Engineer: Which surface of the target, a phage head closure protein from Staphylococcaceae, does this minibinder cover?

Analyst: A patch of strands and loops, with an exposed tryptophan among positively charged side chains. All structures and outcomes here are a model's predictions, not laboratory measurements.

Engineer: The target sequence is MAYHFNTRIEIIEERESEGPEAGGTEQVVIAKPWADIKTMKGTEYDLWQLTANEQPIRFIIRYRKGINTTMEIRYDNKTYNIKSVANDDGKNETITLFASTVQ

The starting binder, our first working design, is DPEEEVEKFLAHFSKKTLKMLLKIIKPLIKIVKKILKKVEKKAKKKDKKAKKIIIKLENILDELFFLKDKAKHVLKKKQ

Structure prediction before any mutation:
Amino acid sequence: MAYHFNTRIEIIEERESEGPEAGGTEQVVIAKPWADIKTMKGTEYDLWQLTANEQPIRFIIRYRKGINTTMEIRYDNKTYNIKSVANDDGKNETITLFASTVQ
Amino acid sequence: DPEEEVEKFLAHFSKKTLKMLLKIIKPLIKIVKKILKKVEKKAKKKDKKAKKIIIKLENILDELFFLKDKAKHVLKKKQ
């Protein structure tokens, strides 16, 4: 099935603050890739042990390195925690970012 | 909608201009991929500057693929 990478998302990394608020952390947008967005299936809820309060989603983007589960996705005014990163079929063509948010 | 804005912008170009754009984008993708591989080989250590360059090159590559796909789509609609 062909993907349609037509939705802009933001990949967020937490970094140390350097300004007047030194000693804290800040969220930095490191990338704004184009994504295809898919809902998760019921069996995927069980596999990821998600609670009823979590809203899961899959973000499919073109292959790239350097995205990991310490990062977040901002989409549609919601912030999602990345639960896993999968290289689809090991082909280095797309990656699937399995993510969830509370509420 | 950012995707629709790009498509509308491209739709104002002639078939000739869109074909010329594709002739530029395709080799540019190859060049960016080569540069990315070279920077990745040199950035074996946790060099913050090398990591920033890699991230920027990957961002550029994603935009180039998106632009290529949209230019092809718009060109097909004009033919």
């Amino acid at each position: 099935m062909a993907y349609h990478f037509n939705t802009r998302i933001e990949i967020i990394e937490e970094r140390e603050s350097e300004g007047p608020e030194a000693g804290g952390t800040e969220q930095v947008v490191i990338a704004k890739p184009w994504a295809d967005i898919k809902t998760m299936k019921g069996t995927e809820y069980d596999l990821w042990q998600l609670t009823a309060n979590e809203q899961p989603i899959r973000f499919i983007i073109r292959y790239r390195k350097g995205i990991n589960t310490t990062m977040e996705i901002r989409y549609d005014n919601k912030t999602y925690n990345i639960k896993s990163v999968a290289n689809d079929d090991g082909k280095n063509e797309t990656i699937t970012l399995f993510a969830s948010t509370v509420q | 909608d950012p995707e629709e804005e790009v498509e509308k912008f491209l739709a104002h170009f002639s078939k000739k201009t869109l074909k010329m754009l594709l002739k530029i984008i395709k080799p540019l993708i190859k060049i960016v991929k080569k540069i990315l591989k070279k920077v990745e080989k040199k950035a074996k250590k946790k060099d913050k500057k090398a990591k920033k360059i890699i991230i920027k090159l990957e961002n550029i590559l994603d935009e180039l693929f998106f632009l290529k796909d949209k230019a092809k789509h718009v060109l097909k609609k004009k033919q």

Which binds more strongly, this design or the candidate Pro2Ser + Glu63Gln?

Analyst: Neither; they are predicted to be about equivalent, so the working design stays. In the binder's first helix, Pro2 rests against target Trp34, which serine only grazes. In its third helix, Gln63 keeps the glutamate's hydrogen bond to Trp34 but gives up the salt bridge to target Arg8. That bridge seems dispensable, at least in this pairing.

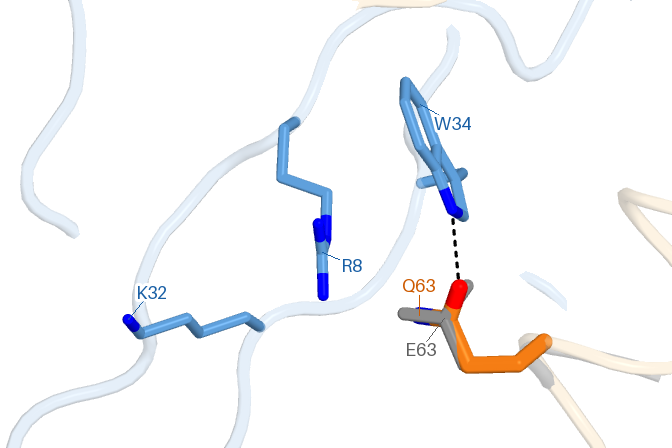
Glu63Gln near target Arg8, Lys32 and Trp34, with the old side chain gray, the new one orange and target residues blue. Throughout, dashed lines are the polar contacts of just the one model drawn; some don't hold up in repeat predictions, and the text doesn't count them.

Engineer: Does the binder attach better after Glu58Ser, in the third helix?

Analyst: Yes, it is predicted to attach better, and this becomes the working design. Glu58 makes a salt bridge with target Arg64 and a hydrogen bond to the backbone of target Lys65. Serine gives these up but still lies against Arg64. Meanwhile, binder Glu40 gains contact with target Lys65, and binder Ile55 with target Ile30. Perhaps the shorter side chain lets its neighbors settle onto the surface.

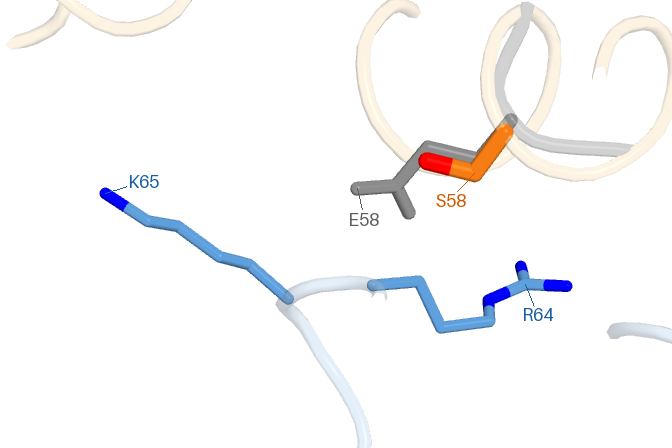
Glu58Ser beside target Arg64 and Lys65.

Engineer: Would Ser58Val + Phe66Gln lose grip on the target?

Analyst: Yes, its predicted grip loosens greatly, with no reliable bound arrangement. Valine puts a branched group where serine meets target Arg64, and glutamine removes the aromatic ring that lies against target Trp34. Either could be responsible.

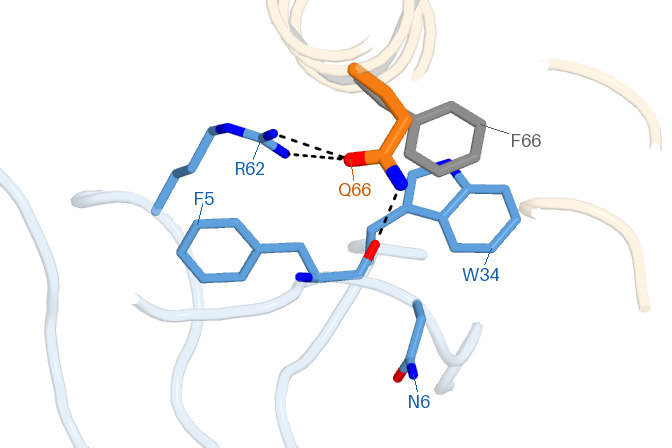
Phe66Gln among target Phe5, Asn6, Trp34 and Arg62.

Engineer: How does Asp69Asn affect the thermodynamic favorability of binding?

Analyst: It goes down in the prediction. Asp69, late in the third helix, forms a salt bridge with target Arg62, whereas neutral asparagine just brushes target Phe5. Binder Asp62 also loses its hydrogen bond to the backbone of target Trp34. New contacts, including a salt bridge from binder Glu40 to target Lys65, don't compensate. Since the side chains are similar in size, the charge probably matters.

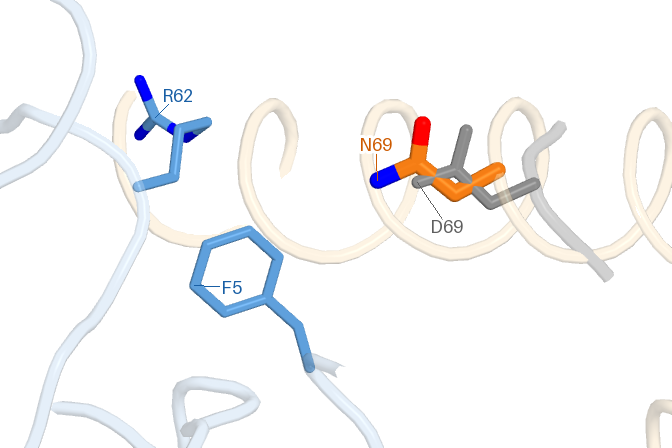
Asp69Asn near target Phe5 and Arg62.

Engineer: How does Phe66Met rank against the working design?

Analyst: The working design is predicted to bind far more strongly. Methionine still touches target Trp34, but binder Lys70 loses its hydrogen bond to target Asn6. A flexible chain may be a poor substitute for a flat, rigid ring, even when both are hydrophobic.

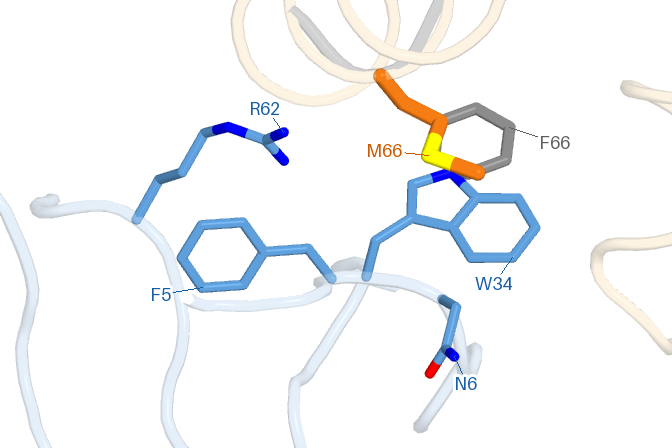
Phe66Met with target Phe5, Asn6, Trp34 and Arg62.

Engineer: Does Ile55Leu + Asp69Asn improve attachment?

Analyst: No, the modelled attachment is weaker. In the third helix, leucine keeps isoleucine's contact with target Ile30 but loses its backbone hydrogen bond to target Arg64. Asn69 again lacks the bridge to target Arg62, and neighboring contacts shuffle. Asp69Asn already ranks lower alone, so leucine offers no rescue, and its own effect is unclear.

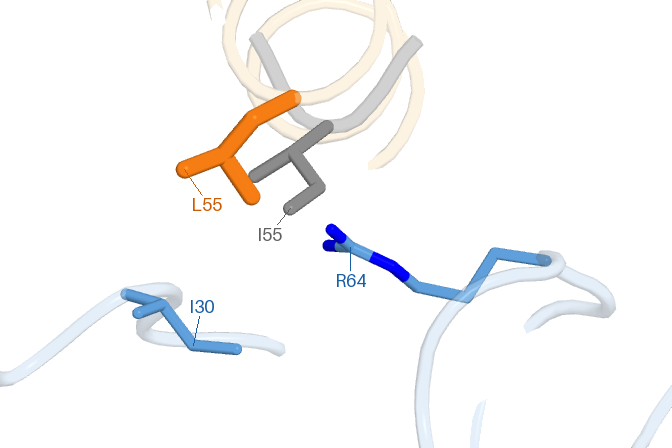
Ile55Leu beside target Ile30 and Arg64.

Engineer: Would Phe66His loosen the grip?

Analyst: Yes, the computed grip loosens. Histidine keeps the contact with target Trp34 and adds a hydrogen bond to the backbone of target Phe5, while binder Glu3 gains one to target Asn6. The drop is milder than with methionine, so a ring may help, but this smaller, more polar one seems to suit the site less than phenylalanine does.

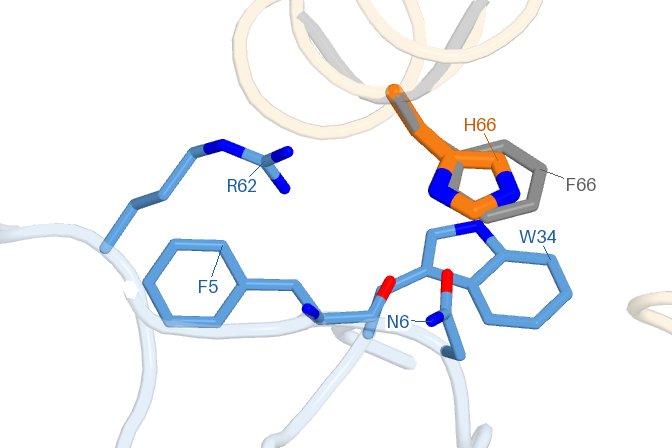
Phe66His among target Phe5, Asn6, Trp34 and Arg62.

Engineer: What does Glu63Tyr do to the favorability of binding?

Analyst: It falls steeply in the model. Tyrosine leans on target Trp34, replacing the glutamate's hydrogen bond to it and the salt bridge to target Arg8. The binder's Pro2, Asp62 and Lys70 also lose interactions with the target's Trp34, Arg62 and Asn6, respectively. Because glutamine was tolerated alongside Pro2Ser, bulk or the missing hydrogen bond is a likelier cause than charge.

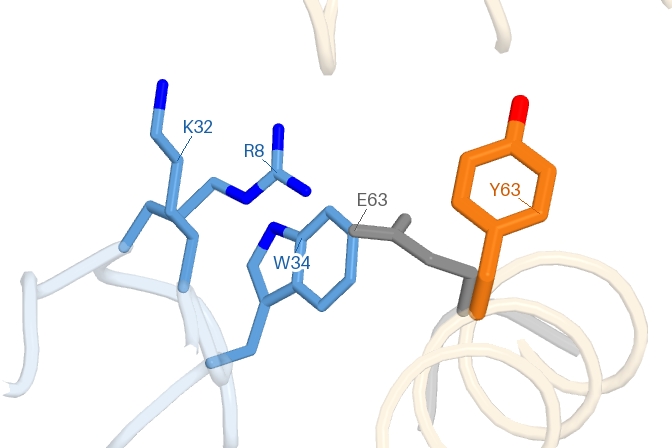
Glu63Tyr near target Arg8, Lys32 and Trp34.

Engineer: Which binds more strongly, Glu40Arg + Asn59Ser or the working design?

Analyst: The working design, by a wide predicted margin; the candidate finds no convincing placement. Glu40, in the second helix, touches target Lys65, which could repel an arginine. Asn59, in the third, hydrogen-bonds to the target's Ile30 backbone and Arg64 while touching Ala31, a span serine may be too short for. Their effects can't be separated.

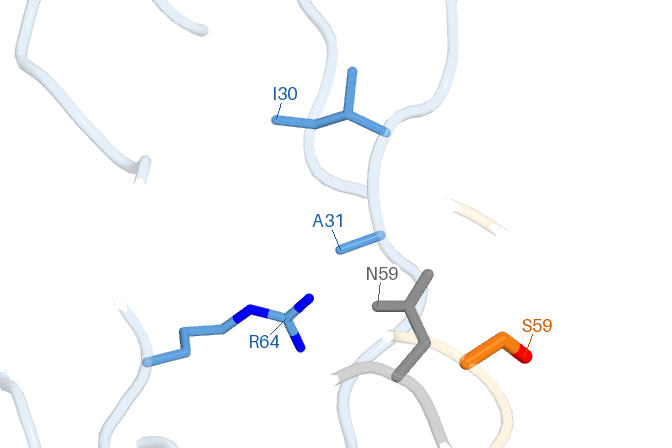
Asn59Ser beside target Ile30, Ala31 and Arg64.

Engineer: Is attachment better with Asp62Trp + Lys70Ser?

Analyst: No, it is predicted to be much poorer, and the binding position becomes uncertain. Binder Asp62 nestles against target Pro33, hydrogen-bonds to the Trp34 backbone and pairs with Arg62. Tryptophan is bulky and uncharged, so it may fit badly there. Serine also removes the long side chain that reaches target Asn6, so both mutations are suspects.

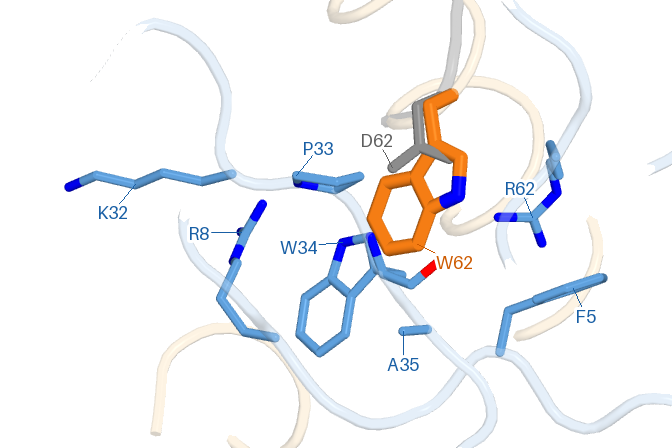
Asp62Trp laid onto the earlier design's pose, near target Pro33, Trp34 and Arg62.

Engineer: Would Asp62Ala alone lose grip?

Analyst: Yes, a large loss is predicted, again without a dependable bound structure. Alanine is small and suits a helix, so the likely cause is the missing carboxylate, which links the target's Trp34 backbone and Arg62.

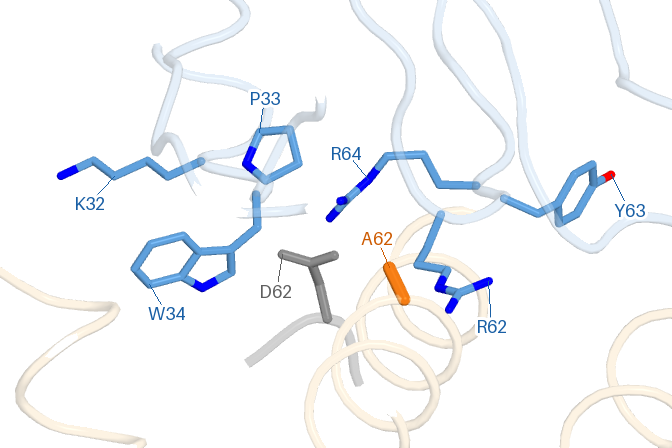
Asp62Ala near target Pro33, Trp34, Arg62 and Arg64.

Engineer: How does Asp62Gly affect favorability?

Analyst: It drops sharply in the prediction, and the model can't place the binder with confidence. Glycine has no side chain to meet the target's Pro33, Trp34 or Arg62, and may also weaken the helix. Together with alanine, it suggests that the aspartate is an anchor.

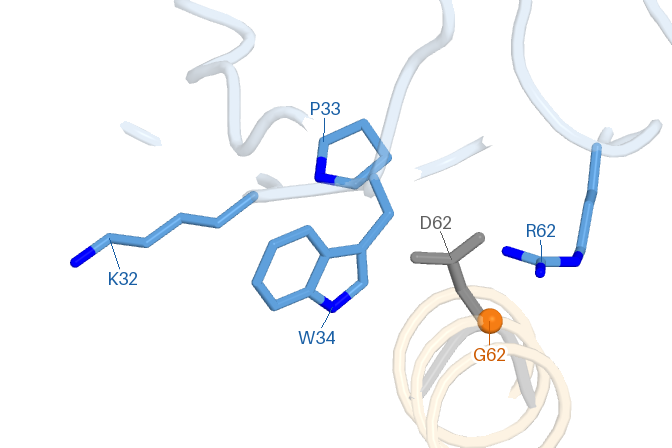
Asp62Gly laid onto the earlier design's pose, near target Lys32, Pro33, Trp34 and Arg62.

Engineer: Where does Pro2Glu + Phe65Lys rank against the working design?

Analyst: The candidate appears stronger in the prediction and becomes the working design, keeping Ser58. Glu2 retains proline's contact with target Trp34 and adds a salt bridge to target Arg8. The binder's new Lys65, in the third helix, lies against target Arg62 as phenylalanine did, perhaps through its hydrocarbon stem. The added bridge is a plausible reason, but neither mutation appears alone.

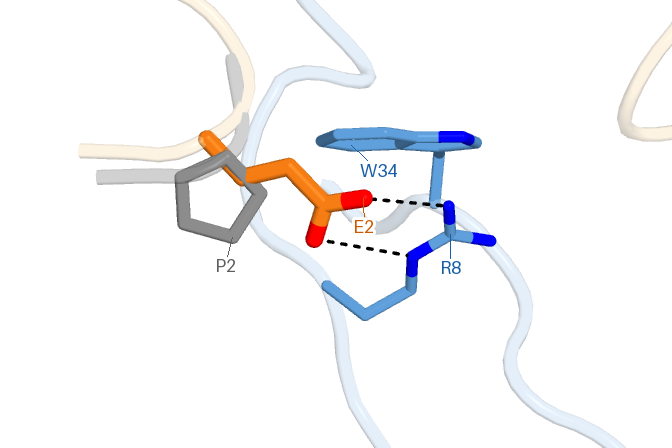
Pro2Glu beside target Arg8 and Trp34.

Engineer: Does the binder attach better after Lys56Asp + Phe66His?

Analyst: No, it is expected to attach far less well. Neither lysine nor aspartate at third-helix position 56 keeps in touch with the target. His66 again meets the target's Trp34 and Phe5 backbone. Binder Lys51 gains a salt bridge to target Glu13, while binder Ile55 loses its backbone hydrogen bond to target Arg64. Histidine alone hurt the previous working design, but the contacts don't clearly explain this larger fall.

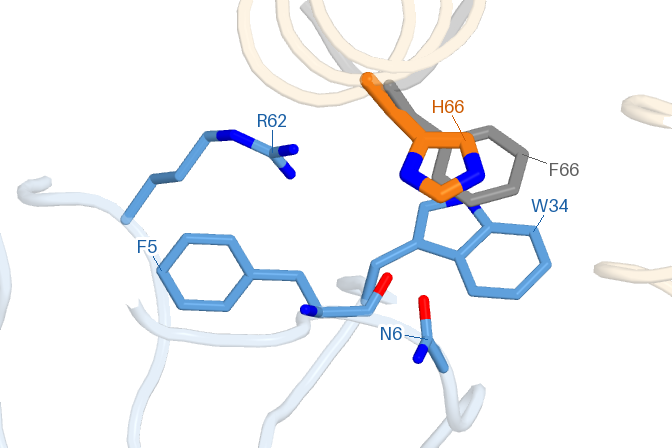
Phe66His with target Phe5, Asn6, Trp34 and Arg62.

Engineer: Would Phe66Trp + Lys70Ser lose grip?

Analyst: Yes, the modelled grip is much looser. The larger ring still rests on target Trp34 and adds a hydrogen bond to the backbone of target Phe5, but serine loses the lysine's bond to target Asn6. Ring size, that lost bond or both could be the cause.

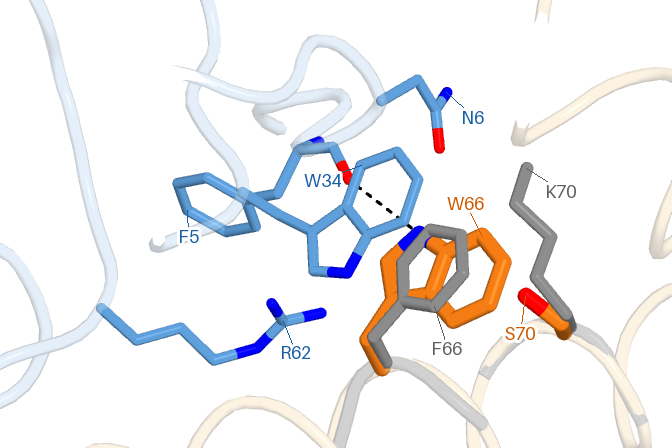
Phe66Trp + Lys70Ser near target Phe5, Asn6, Trp34 and Arg62.

Engineer: How does favorability respond to Glu3Asn + Glu63Asp?

Analyst: It is computed to go down. Asn3, in the first helix, still touches target Asn6 and Trp34. Asp63 keeps the bridge to target Arg8 and the hydrogen bond to Trp34, and binder Glu40 gains a bridge to target Lys65. The contacts don't explain the decline, though both new side chains are shorter and less suited to helices.

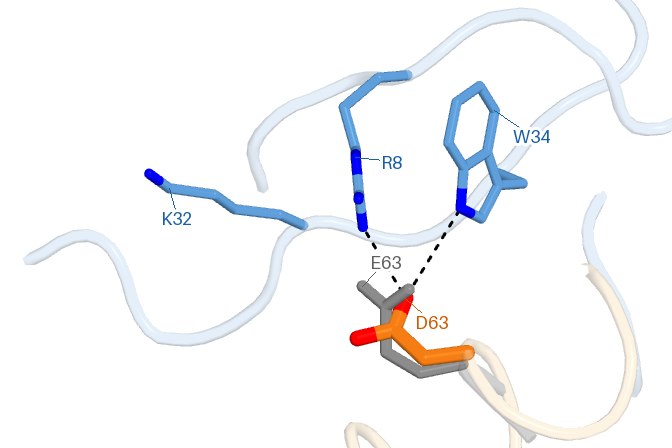
Glu63Asp near target Arg8, Lys32 and Trp34.

Engineer: Which is stronger, Asn59Asp + Phe66His or the working design?

Analyst: The working design is predicted to be much stronger. Asp59 stays against target Ala31, forms a salt bridge with Arg64 and trades the hydrogen bond to the Ile30 backbone for one to the Lys32 backbone. Unlike asparagine, it has no side-chain amide to donate a hydrogen bond. His66 makes the same contacts as before and is already suspect, so aspartate's share is uncertain.

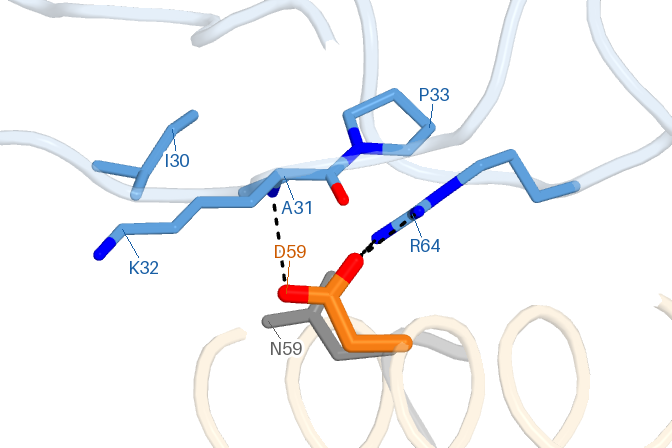
Asn59Asp among target Ile30, Ala31, Lys32, Pro33 and Arg64.

Engineer: Does Glu2Gln + Phe66Leu attach better?

Analyst: No, predicted attachment is far weaker, with no trustworthy bound arrangement. Glutamine lacks the charge that pairs with target Arg8, and leucine lacks the ring that meets target Trp34. The result fits the other losses at position 66, without isolating either mutation.

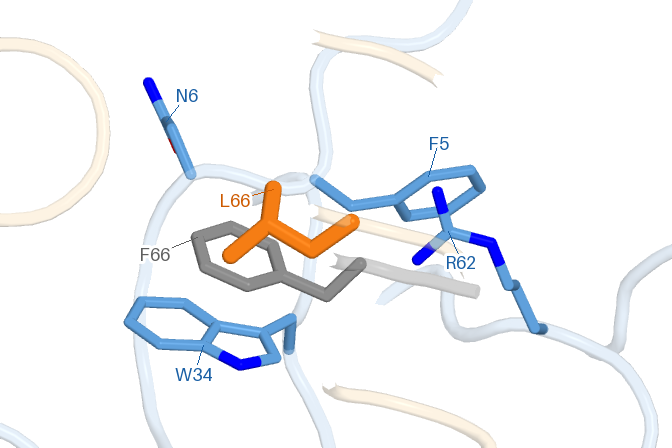
Phe66Leu among target Phe5, Asn6, Trp34 and Arg62.

Engineer: Which design is best overall?

Analyst: The one carrying Pro2Glu + Glu58Ser + Phe65Lys, which is predicted to bind far better than the start, with a confidently modelled interface. Its sequence is DEEEEVEKFLAHFSKKTLKMLLKIIKPLIKIVKKILKKVEKKAKKKDKKAKKIIIKLSNILDELKFLKDKAKHVLKKKQ

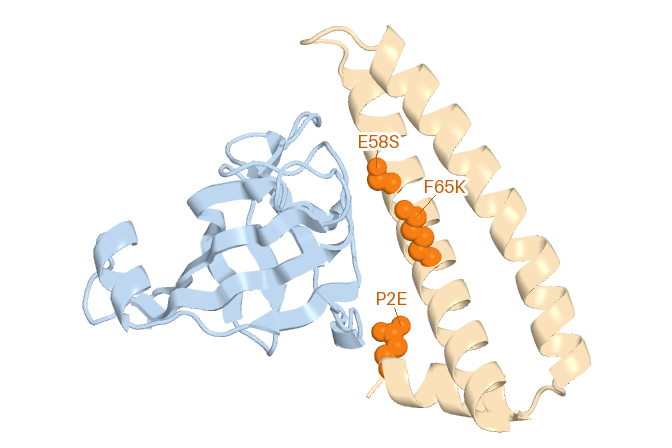
The final complex, with the target pale blue, the binder pale orange and side chains that differ from the start as orange spheres.

Engineer: What does this target want from a binder?

Analyst: The predictions favor a third helix with Phe66 against target Trp34, Asp62 linking the target's Trp34 backbone and Arg62, and a negative charge at binder position 69 facing that same arginine. They favor a small serine at 58, and glutamate at 63, where glutamine may also serve. Glu2 near target Arg8 and the binder's Lys65 are favored as a pair. The binder's Asn59 and Lys70 look worth keeping for their hydrogen bonds, though they change only alongside other mutations. Binder Lys52 sits near target Arg15, a possible repulsion that remains unexplored.

The predictions argue against removing the carboxylate at binder position 62 or 69, putting a bulky ring at 63, or replacing Phe66, even with a side chain that adds a hydrogen bond.